Biochemist: The target is a thioredoxin-like fold domain-containing protein from Chloroflexota.

Target sequence: MRIQIVGAGCPACRNLEKDVRTWLAQQQVEAQVERVDDWVEIMTLGLLALPGLLIDGKLVLTGYPPKSKLDKTLHEACGIGTSWNNR

Starting binder: SPPSEEERERLEALAEQFILRAMKVAVRAVRRGGASRREARRIARREIREGARRYPGFTEEDVEEAIRYAERQLERILRRQ

Computed backbone of the complex, before any changes:
């Protein structure tokens, strides 16, 4: 699974990356996490707001989301759903 | 008296949003409107100044730094078509 955090380095982008890495560690999910911070590349993505979150090349979020929305998005992308109570 | 770290972070996030808007408007003007690169830079500068005026806390130096940054990035973007 490949996760891209899109943004030129503002604190919201850094905080989103931190939250994603925290979620991955807590769920014990391995993923490649990278930043897309070059405006040449950012402009090819057609985003309406920053930061952006891409999972396997698909835009799943824009802007800095509430924790519940981020968790739901990451659970859905990983196929975990809402069955976290098993662990 | 400089802003707190929290307020500085908020200002940086806002600046990134209006820089994104400025880039989109300027690039569209070139690709769809026939604007020159010089016109695109003027458009981006205008959009950044307008964005910064909507929120208190941006110094004139902040705005000029954002403009210089955006102009450098815009040049790179327009070279790529």
């Amino acid at each position: 699974m490949r996760i891209q955090i899109v943004g030129a380095g503002c604190p919201a982008c850094r905080n989103l990356e931190k939250d994603v890495r925290t979620w991955l560690a807590q769920q014990q999910v391995e993923a490649q996490v990278e930043r897309v911070d070059d405006w040449v590349e950012i402009m090819t993505l057609g985003l309406l707001a920053l930061p952006g979150l891409l999972i396997d090349g698909k835009l799943v979020l824009t802007g800095y989301p509430p924790k519940s929305k981020l968790d739901k998005t990451l659970h859905e992308a990983c196929g975990i759903g809402t069955s976290w109570n098993n662990r | 008296s400089p802003p707190s770290e929290e307020e500085r972070e908020r200002l940086e996030a806002l600046a990134e949003q209006f820089i994104l808007r400025a880039m989109k408007v300027a690039v569209r003007a070139v690709r769809r409107g026939g604007a020159s690169r010089r016109e695109a830079r003027r458009i981006a500068r205008r959009e950044i100044r307008e964005g910064a005026r909507r929120y208190p806390g941006f110094t004139e130096e902040d705005v000029e730094e954002a403009i210089r940054y955006a102009e450098r990035q815009l040049e790179r973007i327009l070279r790529r078509q």

Structural biologist: All structures and binding outcomes here are predicted from modeled complexes, not measured.

Biochemist: What happens to the binder with E9G/E16Y/Y69H/I77N?

Structural biologist: Predicted binding is greatly reduced, and no reliable pose emerges. In the parent sequence, Glu9 touches the target's Pro11, and Glu16 hydrogen-bonds to the backbone of target Ala8 and Gly9. On helix 3, Tyr69 and Ile77 both meet target Trp39. With all these changed together, no single substitution can be blamed.

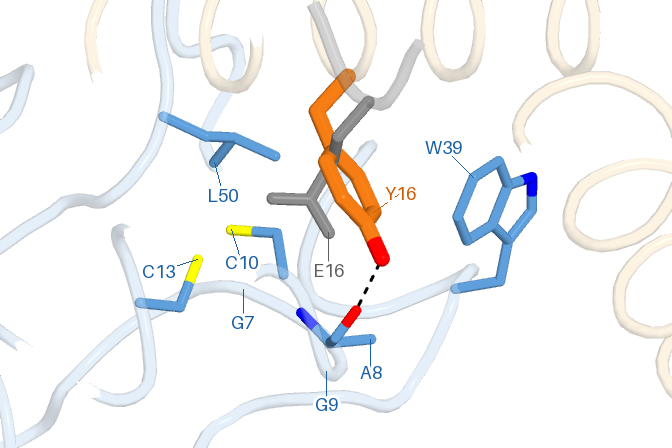
E16Y beside target Ala8, Gly9, Cys10 and Trp39, with the old side chain gray, the new one orange and target residues blue. Each close-up shows one of several predicted models, with close polar atoms joined by dashes; the discussion ignores those that don't recur across predictions.

Biochemist: How does E12Q/L20V fare?

Structural biologist: It scores far below the parent sequence, again without a trustworthy pose. Both sites are on helix 1: Glu12 rests on target Pro11, and Leu20 on Trp39, Ala49 and Leu50. A shorter, branched valine may underfill that hydrophobic patch, though its effect isn't isolated.

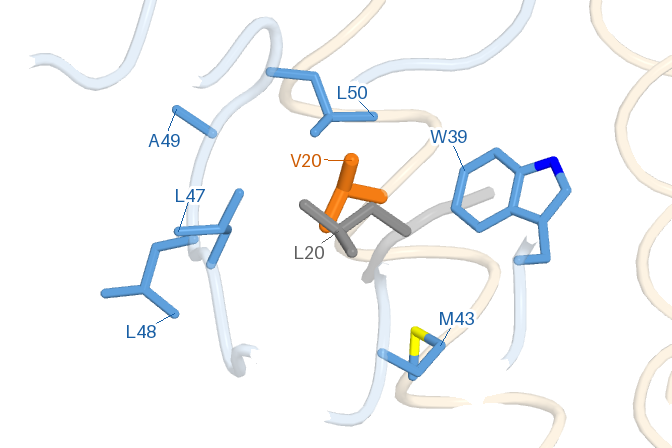
L20V with target Trp39, Met43, Ala49 and Leu50.

Biochemist: What about Y69E alone?

Structural biologist: Predicted binding is essentially unchanged, so the parent sequence stays. Tyr69 packs against and hydrogen-bonds to target Trp39, which glutamate only grazes. Binder Ile77 also loses Trp39, while Glu16 gains a hydrogen bond to the target's Cys10 backbone. The tyrosine seems dispensable, or that gain compensates.

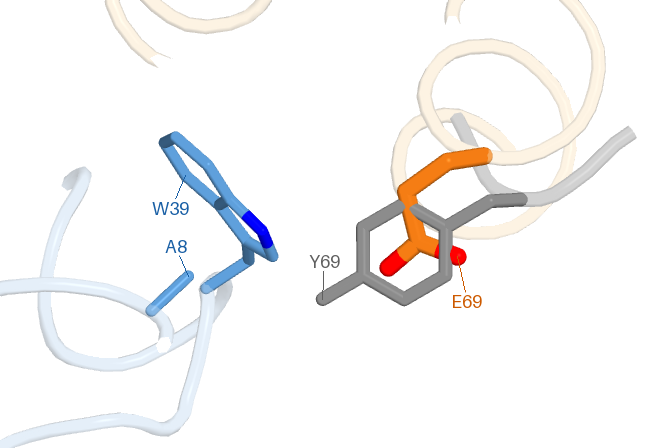
Y69E with target Ala8 and Trp39.

Biochemist: And E16D/Q17R/L20N/Q73M?

Structural biologist: That comes out far behind in the prediction, with no dependable placement. Originally, Gln17 hydrogen-bonds to the target's Leu50 backbone and Gln73 lies against Trp39. Asp16 has less reach than glutamate, and Asn20 brings a polar amide to a greasy patch. Either could hurt, as could the other substitutions.

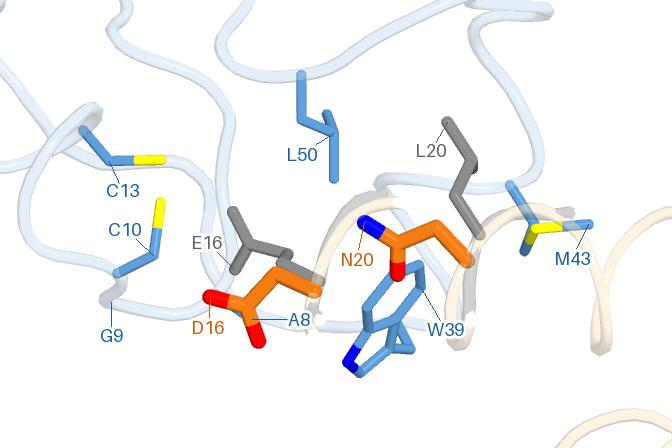
E16D and L20N overlaid on the parent's pose, near target Ala8, Cys10, Trp39 and Leu50.

Biochemist: What does S1P do, at the binder's N-terminus?

Structural biologist: It underperforms in silico. Neither serine nor proline keeps any lasting contact with the target, although binder Glu12 loses its contact with target Pro11. The contacts don't explain how such a remote substitution does this.

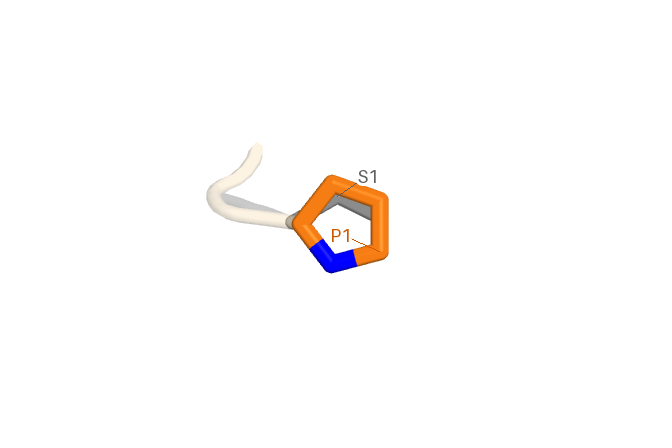
S1P, with no target residue near enough to draw.

Biochemist: Next is I19H, on helix 1.

Structural biologist: Predicted binding is reduced. Histidine lies against target Trp39 just as isoleucine does, so the contacts give no clear reason. Perhaps the indole ring is better served by a nonpolar side chain than by a polar imidazole.

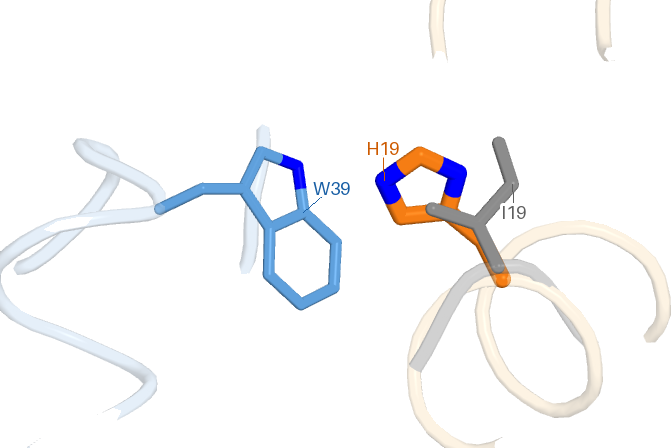
I19H next to target Trp39.

Biochemist: Where does E9D/E16A/Q17N/K24R land?

Structural biologist: It comes out ahead in the prediction and becomes the parent sequence. Three substitutions keep the old contacts: Asp9 with target Pro11, Asn17 with the Leu50 backbone, and Arg24 with Met43 and the Leu47 backbone. Ala16 gives up glutamate's hydrogen bonds and touches only target Cys10, while binder Leu20 adds Leu48. The helix may seat better, but no one substitution earns the credit.

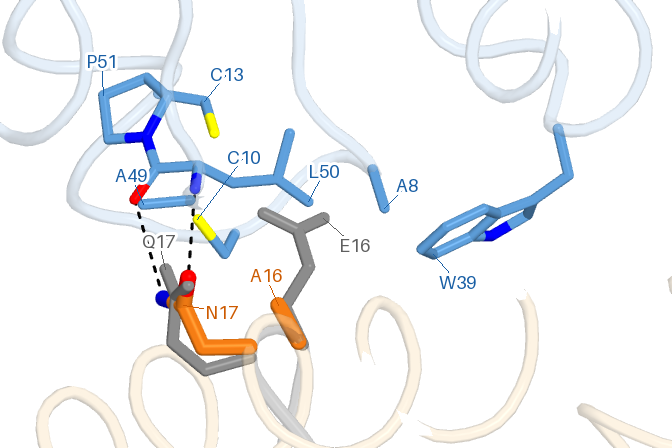
E16A and Q17N with target Ala8, Cys10, Trp39 and Leu50.

Biochemist: What comes of E12D/Y69N/R76K/R80M on that background?

Structural biologist: It scores below the parent sequence. Asp12 only brushes target Cys10 and Pro11, Asn69 hardly reaches Trp39, and Ile77 loses Trp39 too. Lys76 and Met80 still cover target Val40, but Arg76's salt bridge to Asp38 is gone. Since losing Tyr69 alone was tolerated, the missing salt bridge or the shorter side chain at 12 seems likelier to matter.

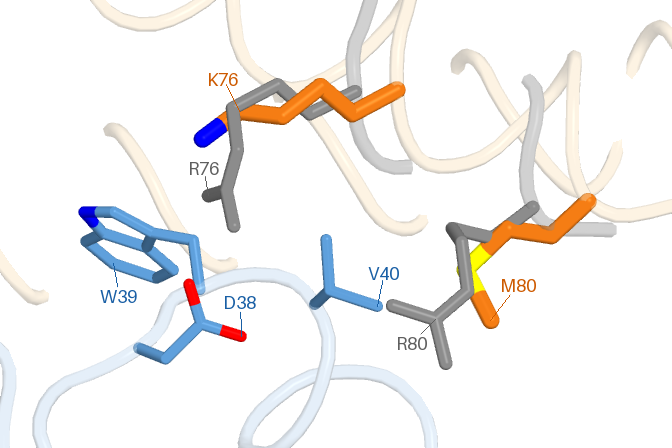
R76K and R80M beside target Asp38, Trp39 and Val40.

Biochemist: How about N17E/Q73D?

Structural biologist: Predicted binding drops sharply, and the pose becomes uncertain. Asn17 hydrogen-bonds to the target's Leu50 backbone, and Gln73 rests on Trp39. Both neutral amides become carboxylates, which normally cannot donate hydrogen bonds and are costly to bury beside hydrophobic residues. Either might be responsible.

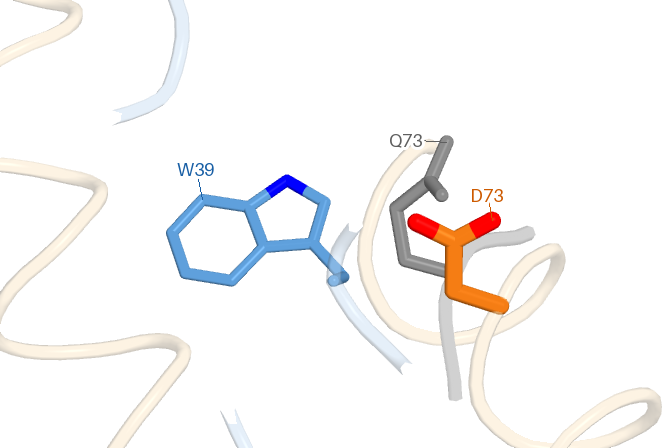
Q73D next to target Trp39.

Biochemist: The next round is A16E/M23L.

Structural biologist: This outperforms the parent sequence in silico, and both substitutions carry forward. Where alanine touched only target Cys10, the restored Glu16 also packs against Gly7, Ala8, Trp39 and Leu50, and hydrogen-bonds to the backbone of Ala8, Gly9 and Cys10. Leu23 keeps methionine's contacts with Trp39 and Met43. A carboxylate suits a loop's exposed backbone NH groups, making Glu16 a plausible contributor, though leucine may help too.

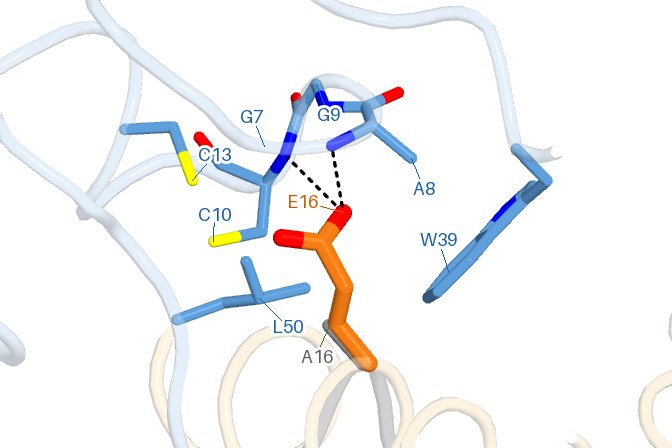
A16E with target Gly7, Ala8, Gly9, Cys10, Trp39 and Leu50.

Biochemist: What if that position changes again, with L23W?

Structural biologist: It falls far behind in the prediction. Tryptophan still meets target Trp39 and Met43, but binder Ile19 loses Trp39 and Glu16 loses Gly7. Methionine and leucine both fit here, so the bulky indole probably pushes its neighbors out of place.

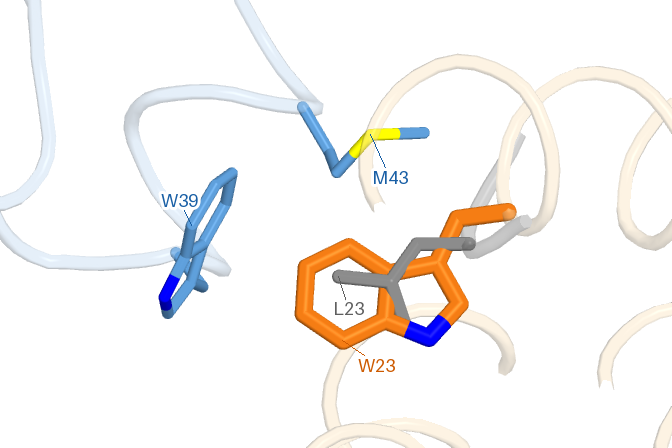
L23W against target Trp39 and Met43.

Biochemist: And A13D, on helix 1?

Structural biologist: Predicted binding is improved, giving a new parent sequence. The binder's alanine scarcely reached target Cys10 and Ala12. Aspartate packs against both, plus Pro11, and hydrogen-bonds to the Ala12 backbone. A target helix begins there, and its free NH groups likely welcome the negative charge, enough to offset Glu16 losing its bond to Gly9.

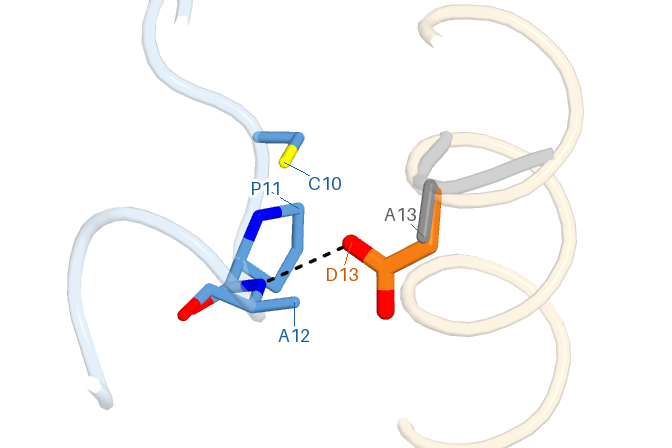
A13D with target Cys10, Pro11 and Ala12.

Biochemist: How does N17P/L23H do?

Structural biologist: It underperforms badly in silico, with no convincing pose. Proline cannot reproduce Asn17's hydrogen bond to target Leu50 and may distort helix 1. Histidine puts a polar ring where Leu23 meets target Trp39 and Met43. This round can't separate those explanations.

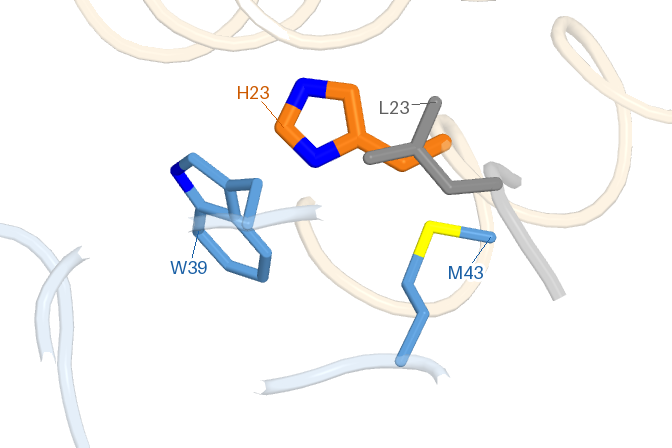
L23H near target Trp39 and Met43.

Biochemist: What about R53A/R79A?

Structural biologist: Predicted binding stays about level, and the parent sequence is kept. These positions, on helices 2 and 3, have no persistent target contact as either arginine or alanine, which fits the lack of effect.

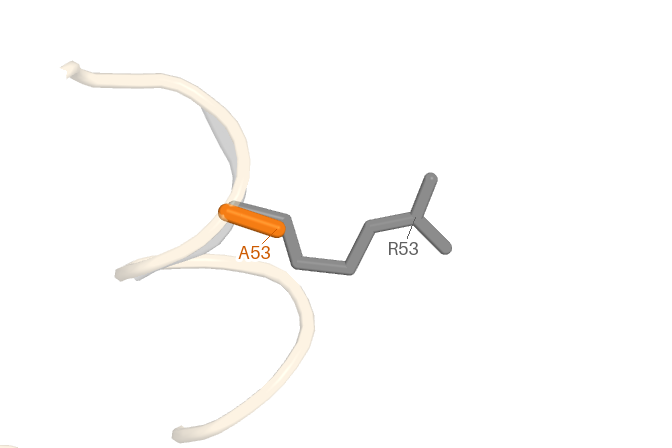
R53A, with no target residue within drawing range.

Biochemist: What is the result for D13R/E16I?

Structural biologist: It scores well below the parent sequence, a large drop. Arg13 touches target Ala12 and Tyr64, but loses Cys10, Pro11 and aspartate's hydrogen bond. Ile16 keeps most of glutamate's packing without its backbone bonds. Packing alone apparently can't replace the two carboxylates, though their separate shares are unknown.

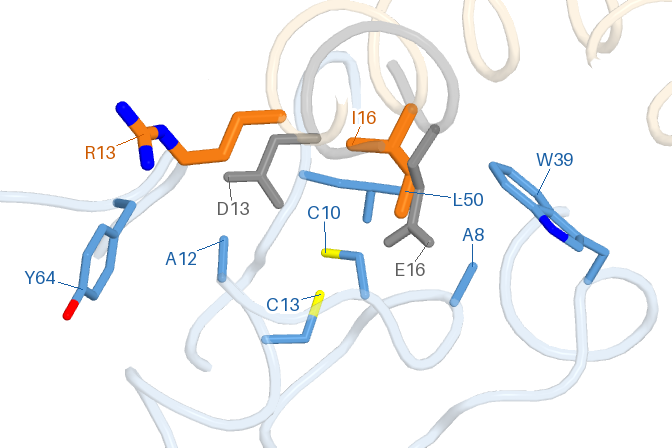
D13R and E16I with target Ala8, Cys10, Ala12, Trp39 and Tyr64.

Biochemist: And N17I/I19T/L20R/Y69S?

Structural biologist: Predicted binding is much reduced, and the binder has no well-defined pose. Ile17 can't supply a side-chain hydrogen bond to target Leu50, and Thr19 and Ser69 offer Trp39 less surface. Arg20 brings charge to the hydrophobic patch Leu20 covered. Any of these could contribute.

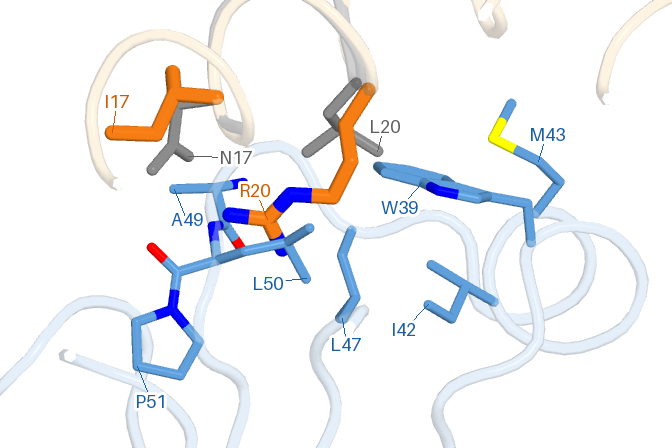
L20R and N17I superimposed on the parent's pose, near target Trp39, Met43, Ala49 and Leu50.

Biochemist: Which design is best overall?

Structural biologist: The one from the A13D round, which scores far above the start and has a confidently predicted interface. It carries E9D/A13D/Q17N/M23L/K24R, with Glu16 restored.

Final binder: SPPSEEERDRLEDLAENFILRALRVAVRAVRRGGASRREARRIARREIREGARRYPGFTEEDVEEAIRYAERQLERILRRQ

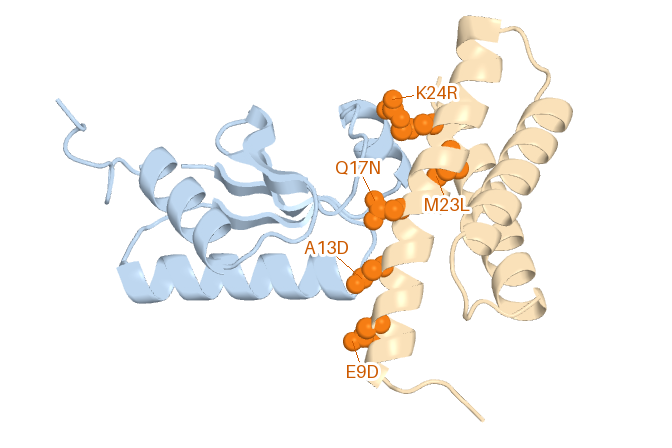
The whole final complex, with the target pale blue, the binder pale orange and side chains that differ from the start as orange spheres.

Biochemist: So what does this target want from a binder?

Structural biologist: The predictions favor a hydrophobic core with polar groups that bond to the target's backbone. On helix 1, carboxylates at 13 and 16 engage the target stretch from Ala8 to Ala12, with the clearest evidence for Asp13. Medium-sized nonpolar side chains at 19, 20 and 23 cover target Trp39, Met43 and Leu48 through Leu50. A neutral amide at 17 bonds to the Leu50 backbone, and arginine or lysine at 24 to that of Leu47.

On helix 3, the best design keeps Gln73 against target Trp39, Ile77 against Trp39, Val40 and Met43, and Arg76 paired with Asp38, although none was tested alone. Tyr69 appears replaceable, at least by glutamate, and the binder's arginines at 53 and 79 seem unnecessary.

The predictions disfavor tryptophan at 23, histidine at 19 and proline at 1. Combined substitutions also argue, less firmly, against shrinking or charging position 20, putting acids at 17 and 73, or removing both carboxylates at 13 and 16.